# Substitutions in a helical minibinder against thioredoxin

The starting design is a 65-residue minibinder that rests two helices against thioredoxin. All structures and changes in binding described here are predictions, not measurements.

Target sequence: MSNHADVLTLTAATFQQEVLESDLPVLVDFWAAWCGPCRMVSPIVEAIAEEFAGRVKVAKLNIDDHAQIATRYSIQAIPTLLFFQDGHLVDQAVGVTAKPKLVTKINRLLQRAPQQTAS

Starting binder: MDKEKLKKEKKKYEKLAKINNKVNAKIYRLRRKGIKPSKKMLKKAKKVDKILEEQKKKLEKLENQ

The predicted pose of the binder on its target:
């Protein structure tokens, strides 16, 4: 239990449900095994997942295994982090990005409390 | 208490990160087109990755002083 990573592994089949239909903002880390700088971002993404547990869903997607999702969102470099809120892409960070900048982006999303849409 | 030294090393890190991003973006575009990057390009990317990692470790040491 305590060694469970809070970063969800996405597939093309789960992307709609876990990202676009999420009731929390979602941060998605697009990566590949051949990507050297992706390993510099992984610990930052894991720290964010821990810090914002319950308030932000943090996930990762392998662009080699699920290329159609990378194409859909016009991923042109990795690592790339996409920020989703209310089923929409609302922000991004391309390349190796420092944790404070990512936290600033997350805090902006959390300020935009969604209106009640349940009915 | 080396705030000026830390600030200078952070600026260097950001510059190296931008260089790293440009190099890896070229590799990404080739791989998405099904084109294998040249060995020369891959060696350059690995060198830039290593330089950026070394700068990151230097920053971490300064922050721990």
């Amino acid at each position: 239990m305590s060694n469970h990573a809070d970063v969800l592994t996405l597939t093309a089949a789960t992307f709609q449900q876990e990202v676009l239909e999420s009731d929390l903002p979602v941060l998605v880390d697009f990566w590949a095994a051949w990507c050297g700088p992706c390993r510099m971002v992984s610990p930052i993404v894991e720290a964010i997942a821990e810090e914002f547990a319950g308030r932000v869903k943090v996930a990762k997607l392998n662009i080699d295994d699920h290329a159609q999702i990378a194409t859909r969102y016009s991923i042109q470099a990795i690592p790339t982090l996409l920020f989703f809120q209310d089923g929409h892409l609302v922000d991004q960070a391309v390349g190796v990005t420092a944790k404070p900048k990512l936290v600033t982006k997350i805090n902006r999303l959390l300020q935009r409390a969604p209106q009640q849409t349940a009915s | 208490m080396d705030k000026e030294k830390l600030k200078k090393e952070k600026k260097k890190y950001e510059k190296l990160a931008k260089i790293n991003n440009k190099v890896n973006a070229k590799i990404y575009r080739l791989r998405r087109k099904g084109i294998k990057p040249s060995k020369k390009m891959l060696k350059k990317a690995k060198k830039v990755d290593k330089i950026l990692e070394e700068q990151k470790k230097k920053l971490e040491k300064l922050e721990n002083q």

On binder helix 1, Tyr28 lies among target Trp34, Ile63 and the loop from Ile75 to Ile78. Binder Ile27 and Arg31 also meet target Trp34, binder Asn20 and Asn24 touch target Pro37, and binder Asn21 reaches target Gly95 and Val96. On helix 2, Asp49 sits against target Gly36, while binder Leu52, Glu53 and Lys56 gather around target Met40. The best design so far serves as the template for each candidate.

## 1. Tyr28Phe

Binder Tyr28 nestles between target Trp34, Ile63 and the Ile75 loop, hydrogen bonding to the Ile75 backbone. Replacing it with phenylalanine is computed to be unfavorable. The candidate cannot be placed reliably on the target. Since only the hydroxyl is removed, its hydrogen bond probably helps hold the ring in position.

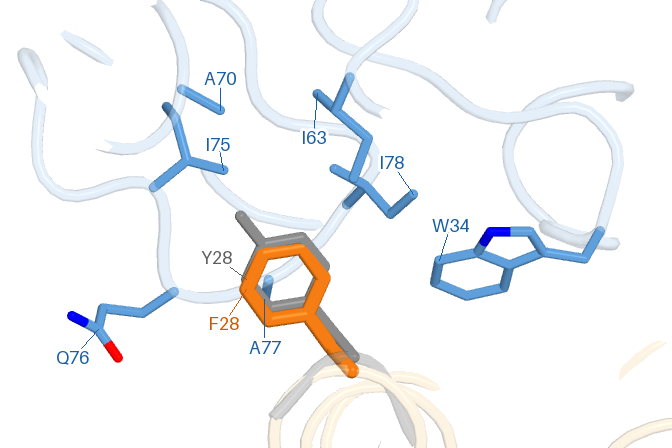
Binder Tyr28Phe, with the old side chain gray, the new one orange, and target residues including Trp34, Ile63 and Ile75 blue. Only one of the repeated predictions is pictured each time, with dashes for its possible hydrogen bonds; some don't hold up in repeat predictions, and the text doesn't count them.

## 2. Ala17Ile/Glu53Tyr

Ala17 on binder helix 1 grazes target Val96, and Glu53 on helix 2 rests on target Met40. The pair is computed to be unfavorable. No dependable pose emerges, so contacts cannot show whether either larger side chain is responsible.

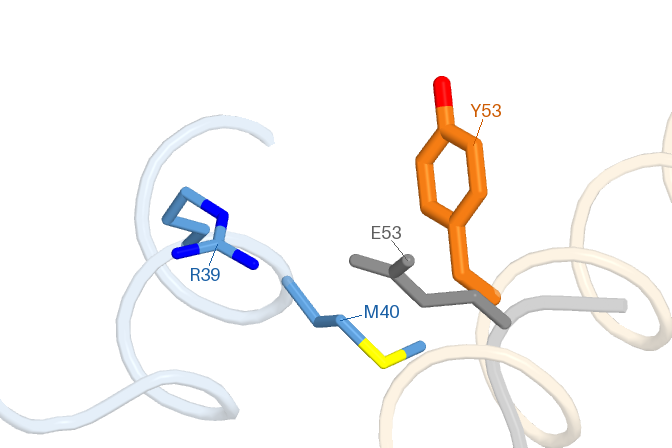
Binder Glu53Tyr beside target Arg39 and Met40.

## 3. Asn24Trp

Binder Asn24, one helical turn from Tyr28, touches only target Pro37. Tryptophan here is computed to be strongly favorable, and this candidate becomes the template. The indole spreads across target Trp34, Cys35, Gly36 and Pro37. It appears to suit this patch of rings and exposed backbone, although the contacts do not separate the roles of its shape and its polar NH group.

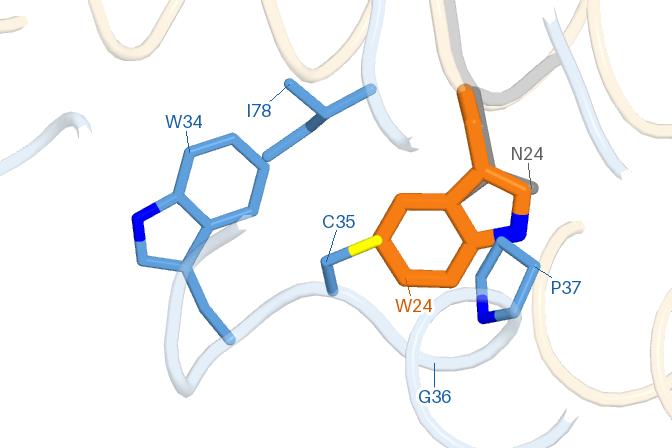
Binder Asn24Trp with target Trp34, Cys35, Gly36, Pro37 and Ile78.

## 4. Asn21Tyr/Trp24Tyr

In the template, binder Asn21 lies against target Gly95, and binder Trp24 covers target Trp34 through Pro37. Placing tyrosine at both positions is computed to be unfavorable. Binder Tyr21 adds target Ala77 and Val94 to its contacts, while binder Tyr24 keeps most of the old patch and hydrogen bonds to the target Gly36 backbone. These plausible interactions do not explain the loss.

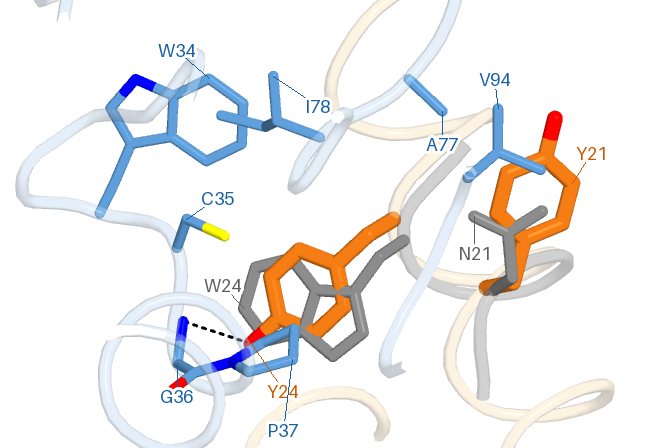
Binder Asn21Tyr/Trp24Tyr among target residues including Trp34, Gly36, Pro37, Ala77 and Val94.

## 5. Arg31Met/Leu52Val

Binder Arg31 leans on target Trp34, and Leu52 on binder helix 2 spans target Met40 and Val96. The computed effect is strongly unfavorable, and the binder's placement becomes uncertain. Methionine removes a positive charge beside an aromatic ring, while valine is shorter than leucine and less suited to a helix. Either could contribute.

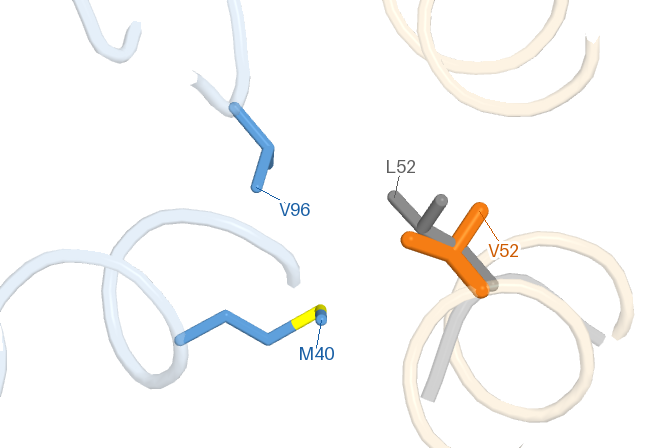
Binder Leu52Val, overlaid on the template's pose, near target Met40 and Val96.

## 6. Arg31Lys/Asp49Glu

Both substitutions preserve charge, at binder Arg31 against target Trp34 and at binder Asp49, which now skims target Gly36, Pro37 and Arg39. Together they are computed to be strongly unfavorable. Binder Lys31 still meets target Trp34 and binder Glu49 settles onto target Gly36 and Pro37, but binder Lys56 loses its packing against target Met40. Side-chain shape, beyond charge, seems to matter at one or both sites.

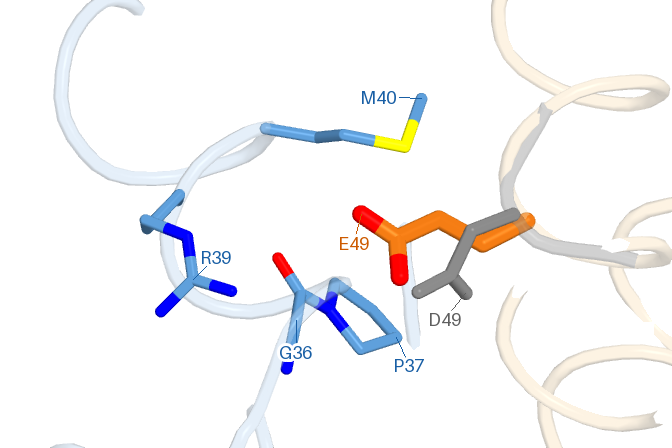
Binder Asp49Glu with target Gly36, Pro37, Arg39 and Met40.

## 7. Tyr13His/Lys56Leu

Binder Tyr13 only brushes target Met40, Val96 and Ala98, while binder Lys56 lies against target Met40 and hydrogen bonds to its backbone. This candidate is computed to be favorable, and both substitutions join Trp24 in the template.

Binder His13 contacts target Val96 and hydrogen bonds to its backbone, whereas binder Leu56 makes only glancing contacts. Elsewhere, binder Asp49 gains target Met40, binder Glu63 gains target Pro100, and binder Asn21 leaves target Gly95. The compact, polar histidine may fit the loop edge better, but neither substitution is tested alone.

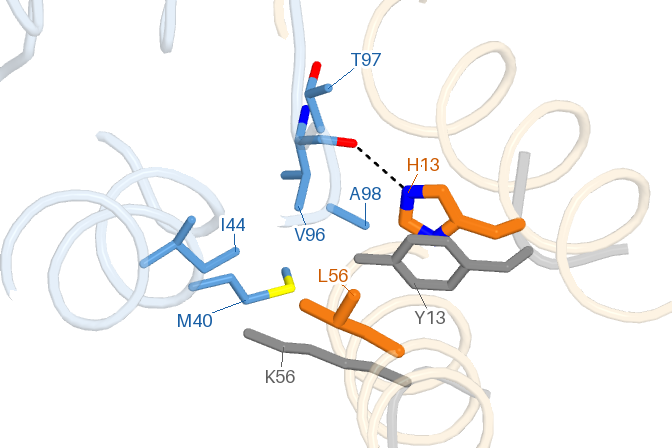
Binder Tyr13His/Lys56Leu with target Met40, Ile44, Val96, Thr97 and Ala98.

## 8. Asn20Gly

Asn20, in the middle of binder helix 1, is in marginal contact with target Pro37. The change to glycine is computed to be strongly unfavorable. The position retains no consistent target contact, and binder Asp49 loses target Gly36. So little direct contact is lost that glycine's tendency to loosen helices is a likelier cause.

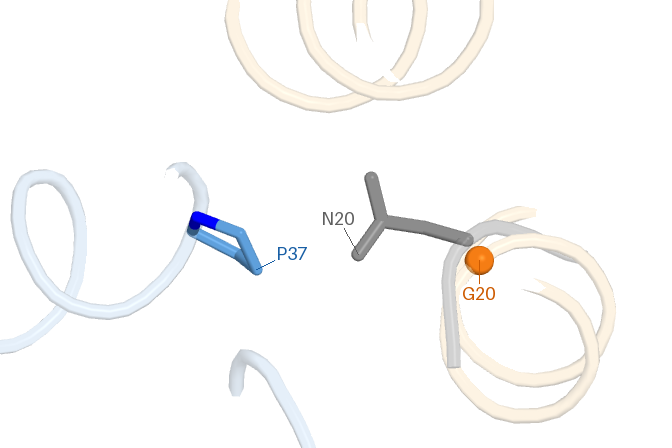
Binder Asn20Gly next to target Pro37.

## 9. Ala25Phe/Glu63Gln

Binder Ala25 lightly touches target Gln76 and Ala77, and Glu63, near the end of binder helix 2, rests on target Pro100. The combination is computed to be unfavorable. Binder Phe25 presses against target Gln76 and binder Gln63 keeps the proline contact, but binder Tyr28 loses target Ile63. The added ring may displace Tyr28, though the lost charge could also matter.

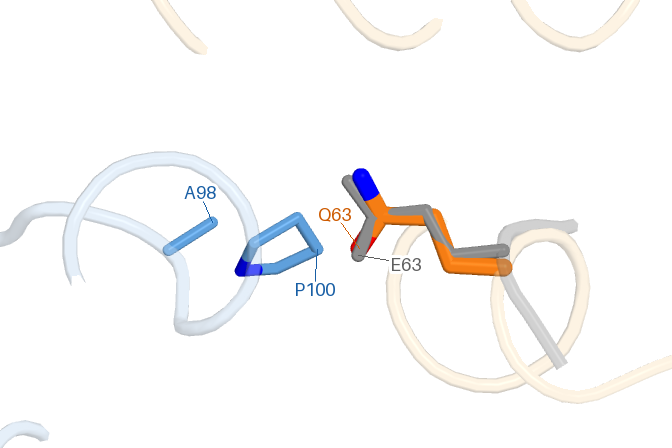
Binder Glu63Gln near target Ala98 and Pro100.

## 10. Ala25Asn/Arg31Ile

Binder Ala25 sits at the fringe of target Gln76 and Ala77, and binder Arg31 lies along target Trp34. An unfavorable change is computed for this pair. Both new side chains keep the same partners, but the hydrogen bond that binder Arg32 makes to target Thr71 in the template disappears. A small shift of this part of helix 1 could account for the result.

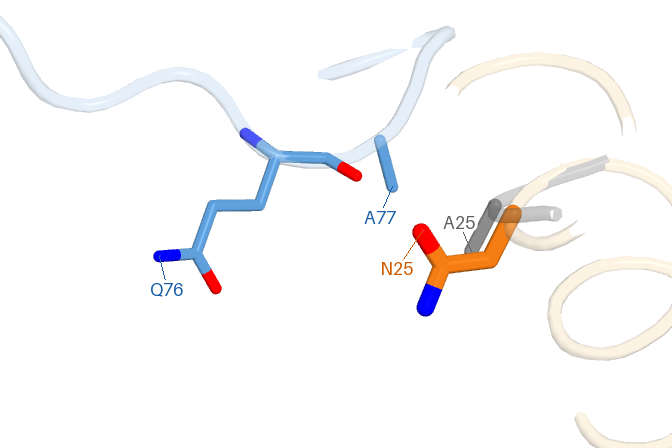
Binder Ala25Asn beside target Gln76 and Ala77.

## 11. Tyr28His/Asp49Trp

Binder Tyr28 fills the site between target Trp34 and the Ile75 loop, while binder Asp49 touches target Gly36 and Met40. Substituting both is computed to be strongly unfavorable, with no trustworthy pose. Histidine may be too short to reproduce tyrosine's backbone hydrogen bond, and tryptophan may crowd helix 2 against the target. Their effects cannot be separated.

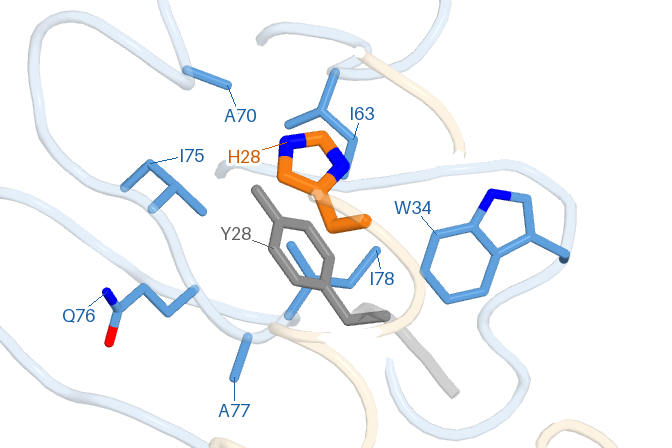
Binder Tyr28His among target residues including Trp34, Ile63, Ile75 and Ile78.

## 12. Trp24Phe/Asp49Val

Binder Trp24 covers target Trp34 through Pro37, and binder Asp49 meets the adjoining surface at target Gly36 and Met40. This candidate is computed to be strongly unfavorable. Its position on the target is unresolved. Both substitutions strip polar groups from beside exposed target backbone, a possible cost that cannot be assigned to either here.

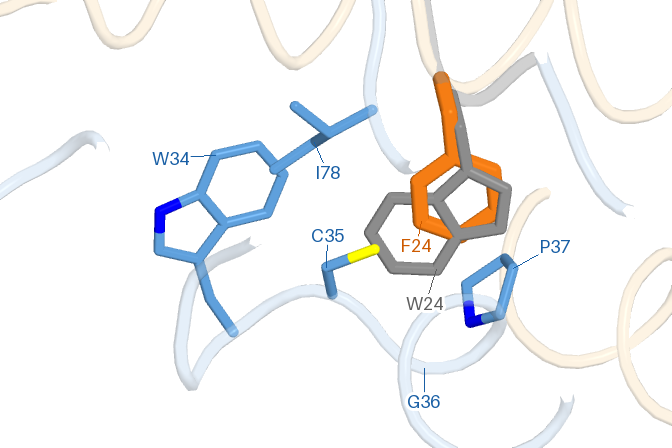
Binder Trp24Phe with target Trp34 through Pro37 and Ile78.

## 13. Trp24Tyr/Tyr28Phe

The binder's Trp24 and Tyr28 both touch target Trp34, the former extending to target Pro37 and the latter to the target Ile75 backbone. Changing both rings is computed to be unfavorable. Binder Tyr24 retains only target Cys35 and Pro37, and binder Phe28 keeps its packing without the hydrogen bond. Binder Asn20 gains target Pro37, but binder Arg32 loses target Thr71. As in candidate 1, the missing hydroxyl at position 28 probably contributes.

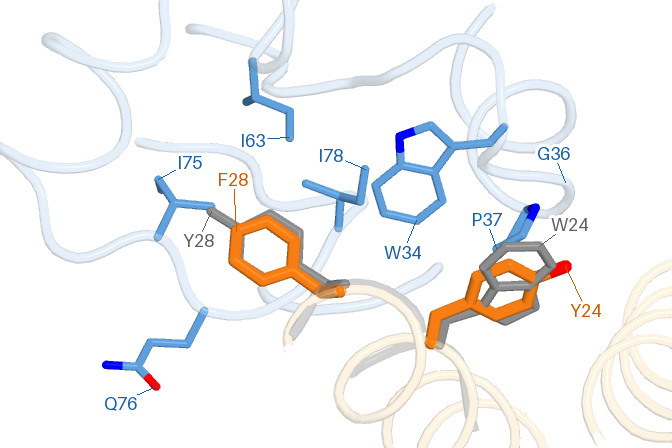
Binder Trp24Tyr/Tyr28Phe with target residues including Trp34, Pro37, Ile63 and Ile75.

## 14. Ala25Leu

Binder Ala25 offers only a methyl group toward target Gln76 and Ala77. Leucine in its place is computed to be strongly unfavorable. It makes no firmer contact, while binder His13 loses its packing against target Val96 and binder Arg32 loses its bond to target Thr71. Losses so far apart suggest that extra bulk changes how helix 1 sits, consistent with the phenylalanine and asparagine candidates at this position.

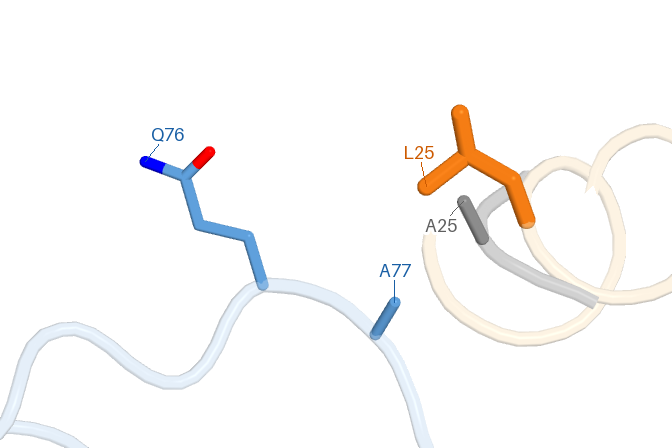
Binder Ala25Leu beside target Gln76 and Ala77.

## 15. Arg32Met/Glu53Tyr

Binder Arg32 hydrogen bonds to target Thr71, and binder Glu53 lies against target Met40. The pair is computed to be roughly neutral, so the template stays. Binder Met32 merely grazes target Ile63 and Ala67, and binder Tyr53 keeps target Met40. Binder Leu56 gains target Ala98 as binder Asp49 loses target Gly36. The Thr71 bond appears dispensable or compensated, so its loss alone may not explain earlier setbacks.

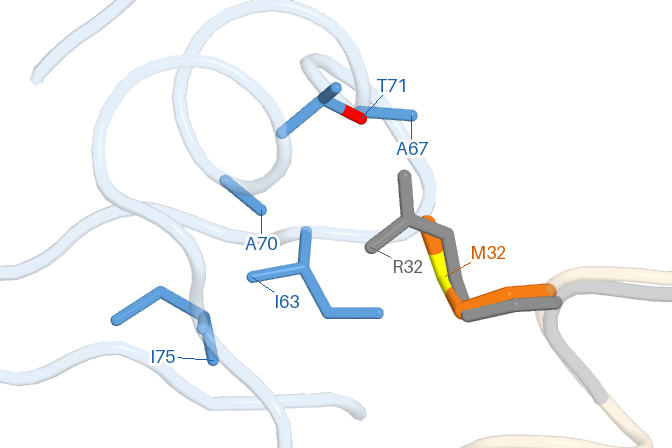
Binder Arg32Met with target Ile63, Ala67, Ala70, Thr71 and Ile75.

## 16. Trp24Phe

Binder Trp24, lying across target Trp34 through Pro37, is now changed to phenylalanine alone. The computed result is strongly unfavorable, and no reliable pose is found. This substitution could therefore account for candidate 12 without any harm from Asp49Val. An aromatic ring by itself seems insufficient here.

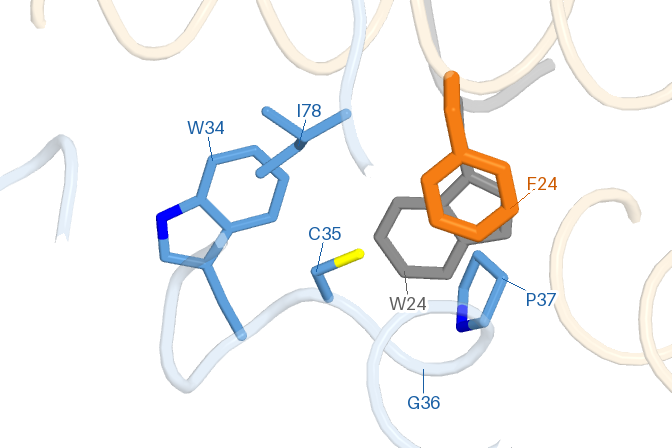
Binder Trp24Phe near target Trp34, Cys35, Gly36, Pro37 and Ile78.

## 17. His13Phe/Trp24Gln

Binder His13 touches target Val96 and bonds to its backbone, while binder Trp24 spans target Trp34 through Pro37. Computed binding is essentially unchanged, and neither substitution is kept. Binder Phe13 contacts target Val96 without the hydrogen bond, and binder Gln24 touches only target Pro37. Binder Asn20 and Asp49 also close onto that proline, the latter leaving target Gly36 and Met40, and binder Asn21 regains target Gly95. These adjustments may offset the losses.

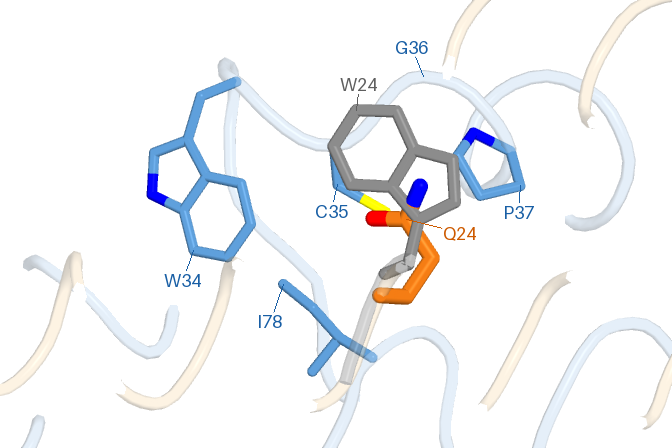
Binder Trp24Gln with target Trp34 through Pro37 and Ile78.

## 18. Trp24Gln

Glutamine replaces binder Trp24 over target Trp34 through Pro37, this time with binder His13 retained. The substitution is computed to be about neutral and is not carried forward. Binder Gln24, Asn20 and Asp49 again converge on target Pro37, with Asp49 giving up its former partners.

Contact area does not explain why glutamine matches tryptophan when phenylalanine falls far short. Both tolerated residues carry a side-chain NH and reach farther than asparagine, which may matter, but neither shows a hydrogen bond to the target.

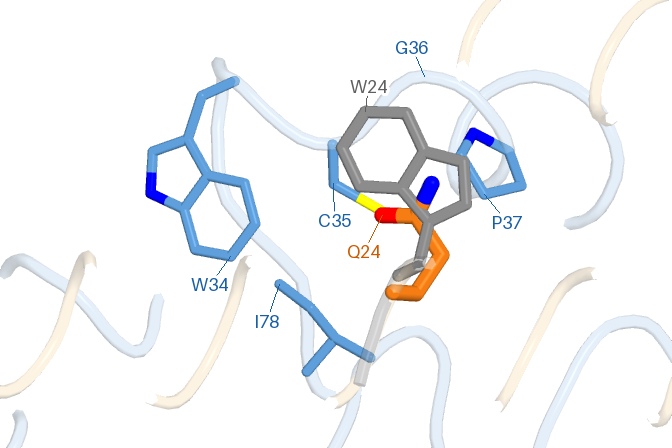
Binder Trp24Gln beside target Trp34, Cys35, Gly36, Pro37 and Ile78.

## 19. Glu53Ile

Glu53 on binder helix 2 rests against target Met40. Isoleucine here is computed to be unfavorable. It keeps that contact, while binder Asn21 gains target Gly95, binder Leu56 gains target Ala98, and binder Asp49 loses target Gly36. These mixed changes offer no clear explanation, although isoleucine's branching near the backbone may suit this helical site poorly.

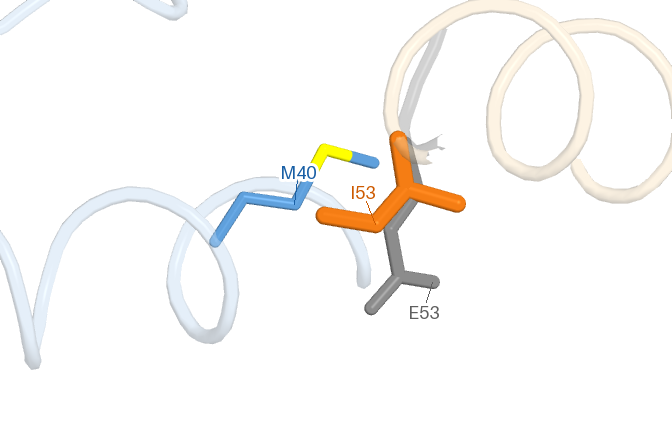
Binder Glu53Ile next to target Met40.

## The resulting design and what the target favors

The best design is candidate 7, carrying Tyr13His/Asn24Trp/Lys56Leu. Its predicted binding is far more favorable than that of the starting design, and its interface is modelled with confidence.

Final binder: MDKEKLKKEKKKHEKLAKINNKVWAKIYRLRRKGIKPSKKMLKKAKKVDKILEEQLKKLEKLENQ

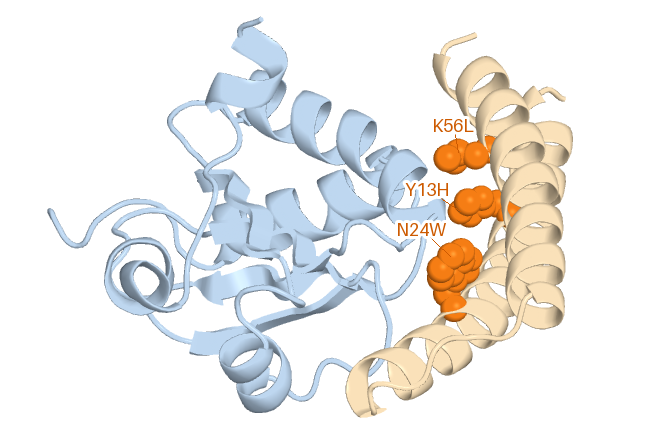
The final complex, with thioredoxin pale blue, the binder pale orange, and side chains that differ from the start as orange spheres.

The predictions favor an interface centered on binder helix 1. Position 28 prefers tyrosine, whose ring sits between target Trp34 and the Ile75 loop while it hydrogen bonds to the backbone. Position 24, over target Pro37, does well with tryptophan or glutamine and much worse with asparagine or phenylalanine. Binder Ile27 and Arg31 flank target Trp34, and every candidate replacing Arg31 fares worse, though always alongside another substitution.

Toward target Val96, binder His13 and Leu56 are favored as a pair. Phenylalanine also serves at position 13 when Gln24 is present, so the histidine's hydrogen bond appears optional. On binder helix 2, Asp49, Leu52 and Glu53 surround target Met40 and binder Glu63 reaches target Pro100, and no candidate altering them improves predicted binding.

The predictions argue against glycine at binder position 20, side chains larger than alanine at 25, loss of the hydroxyl at 28, and isoleucine at 53. They favor a well-formed helix with suitably placed polar groups over the simple addition of hydrophobic bulk.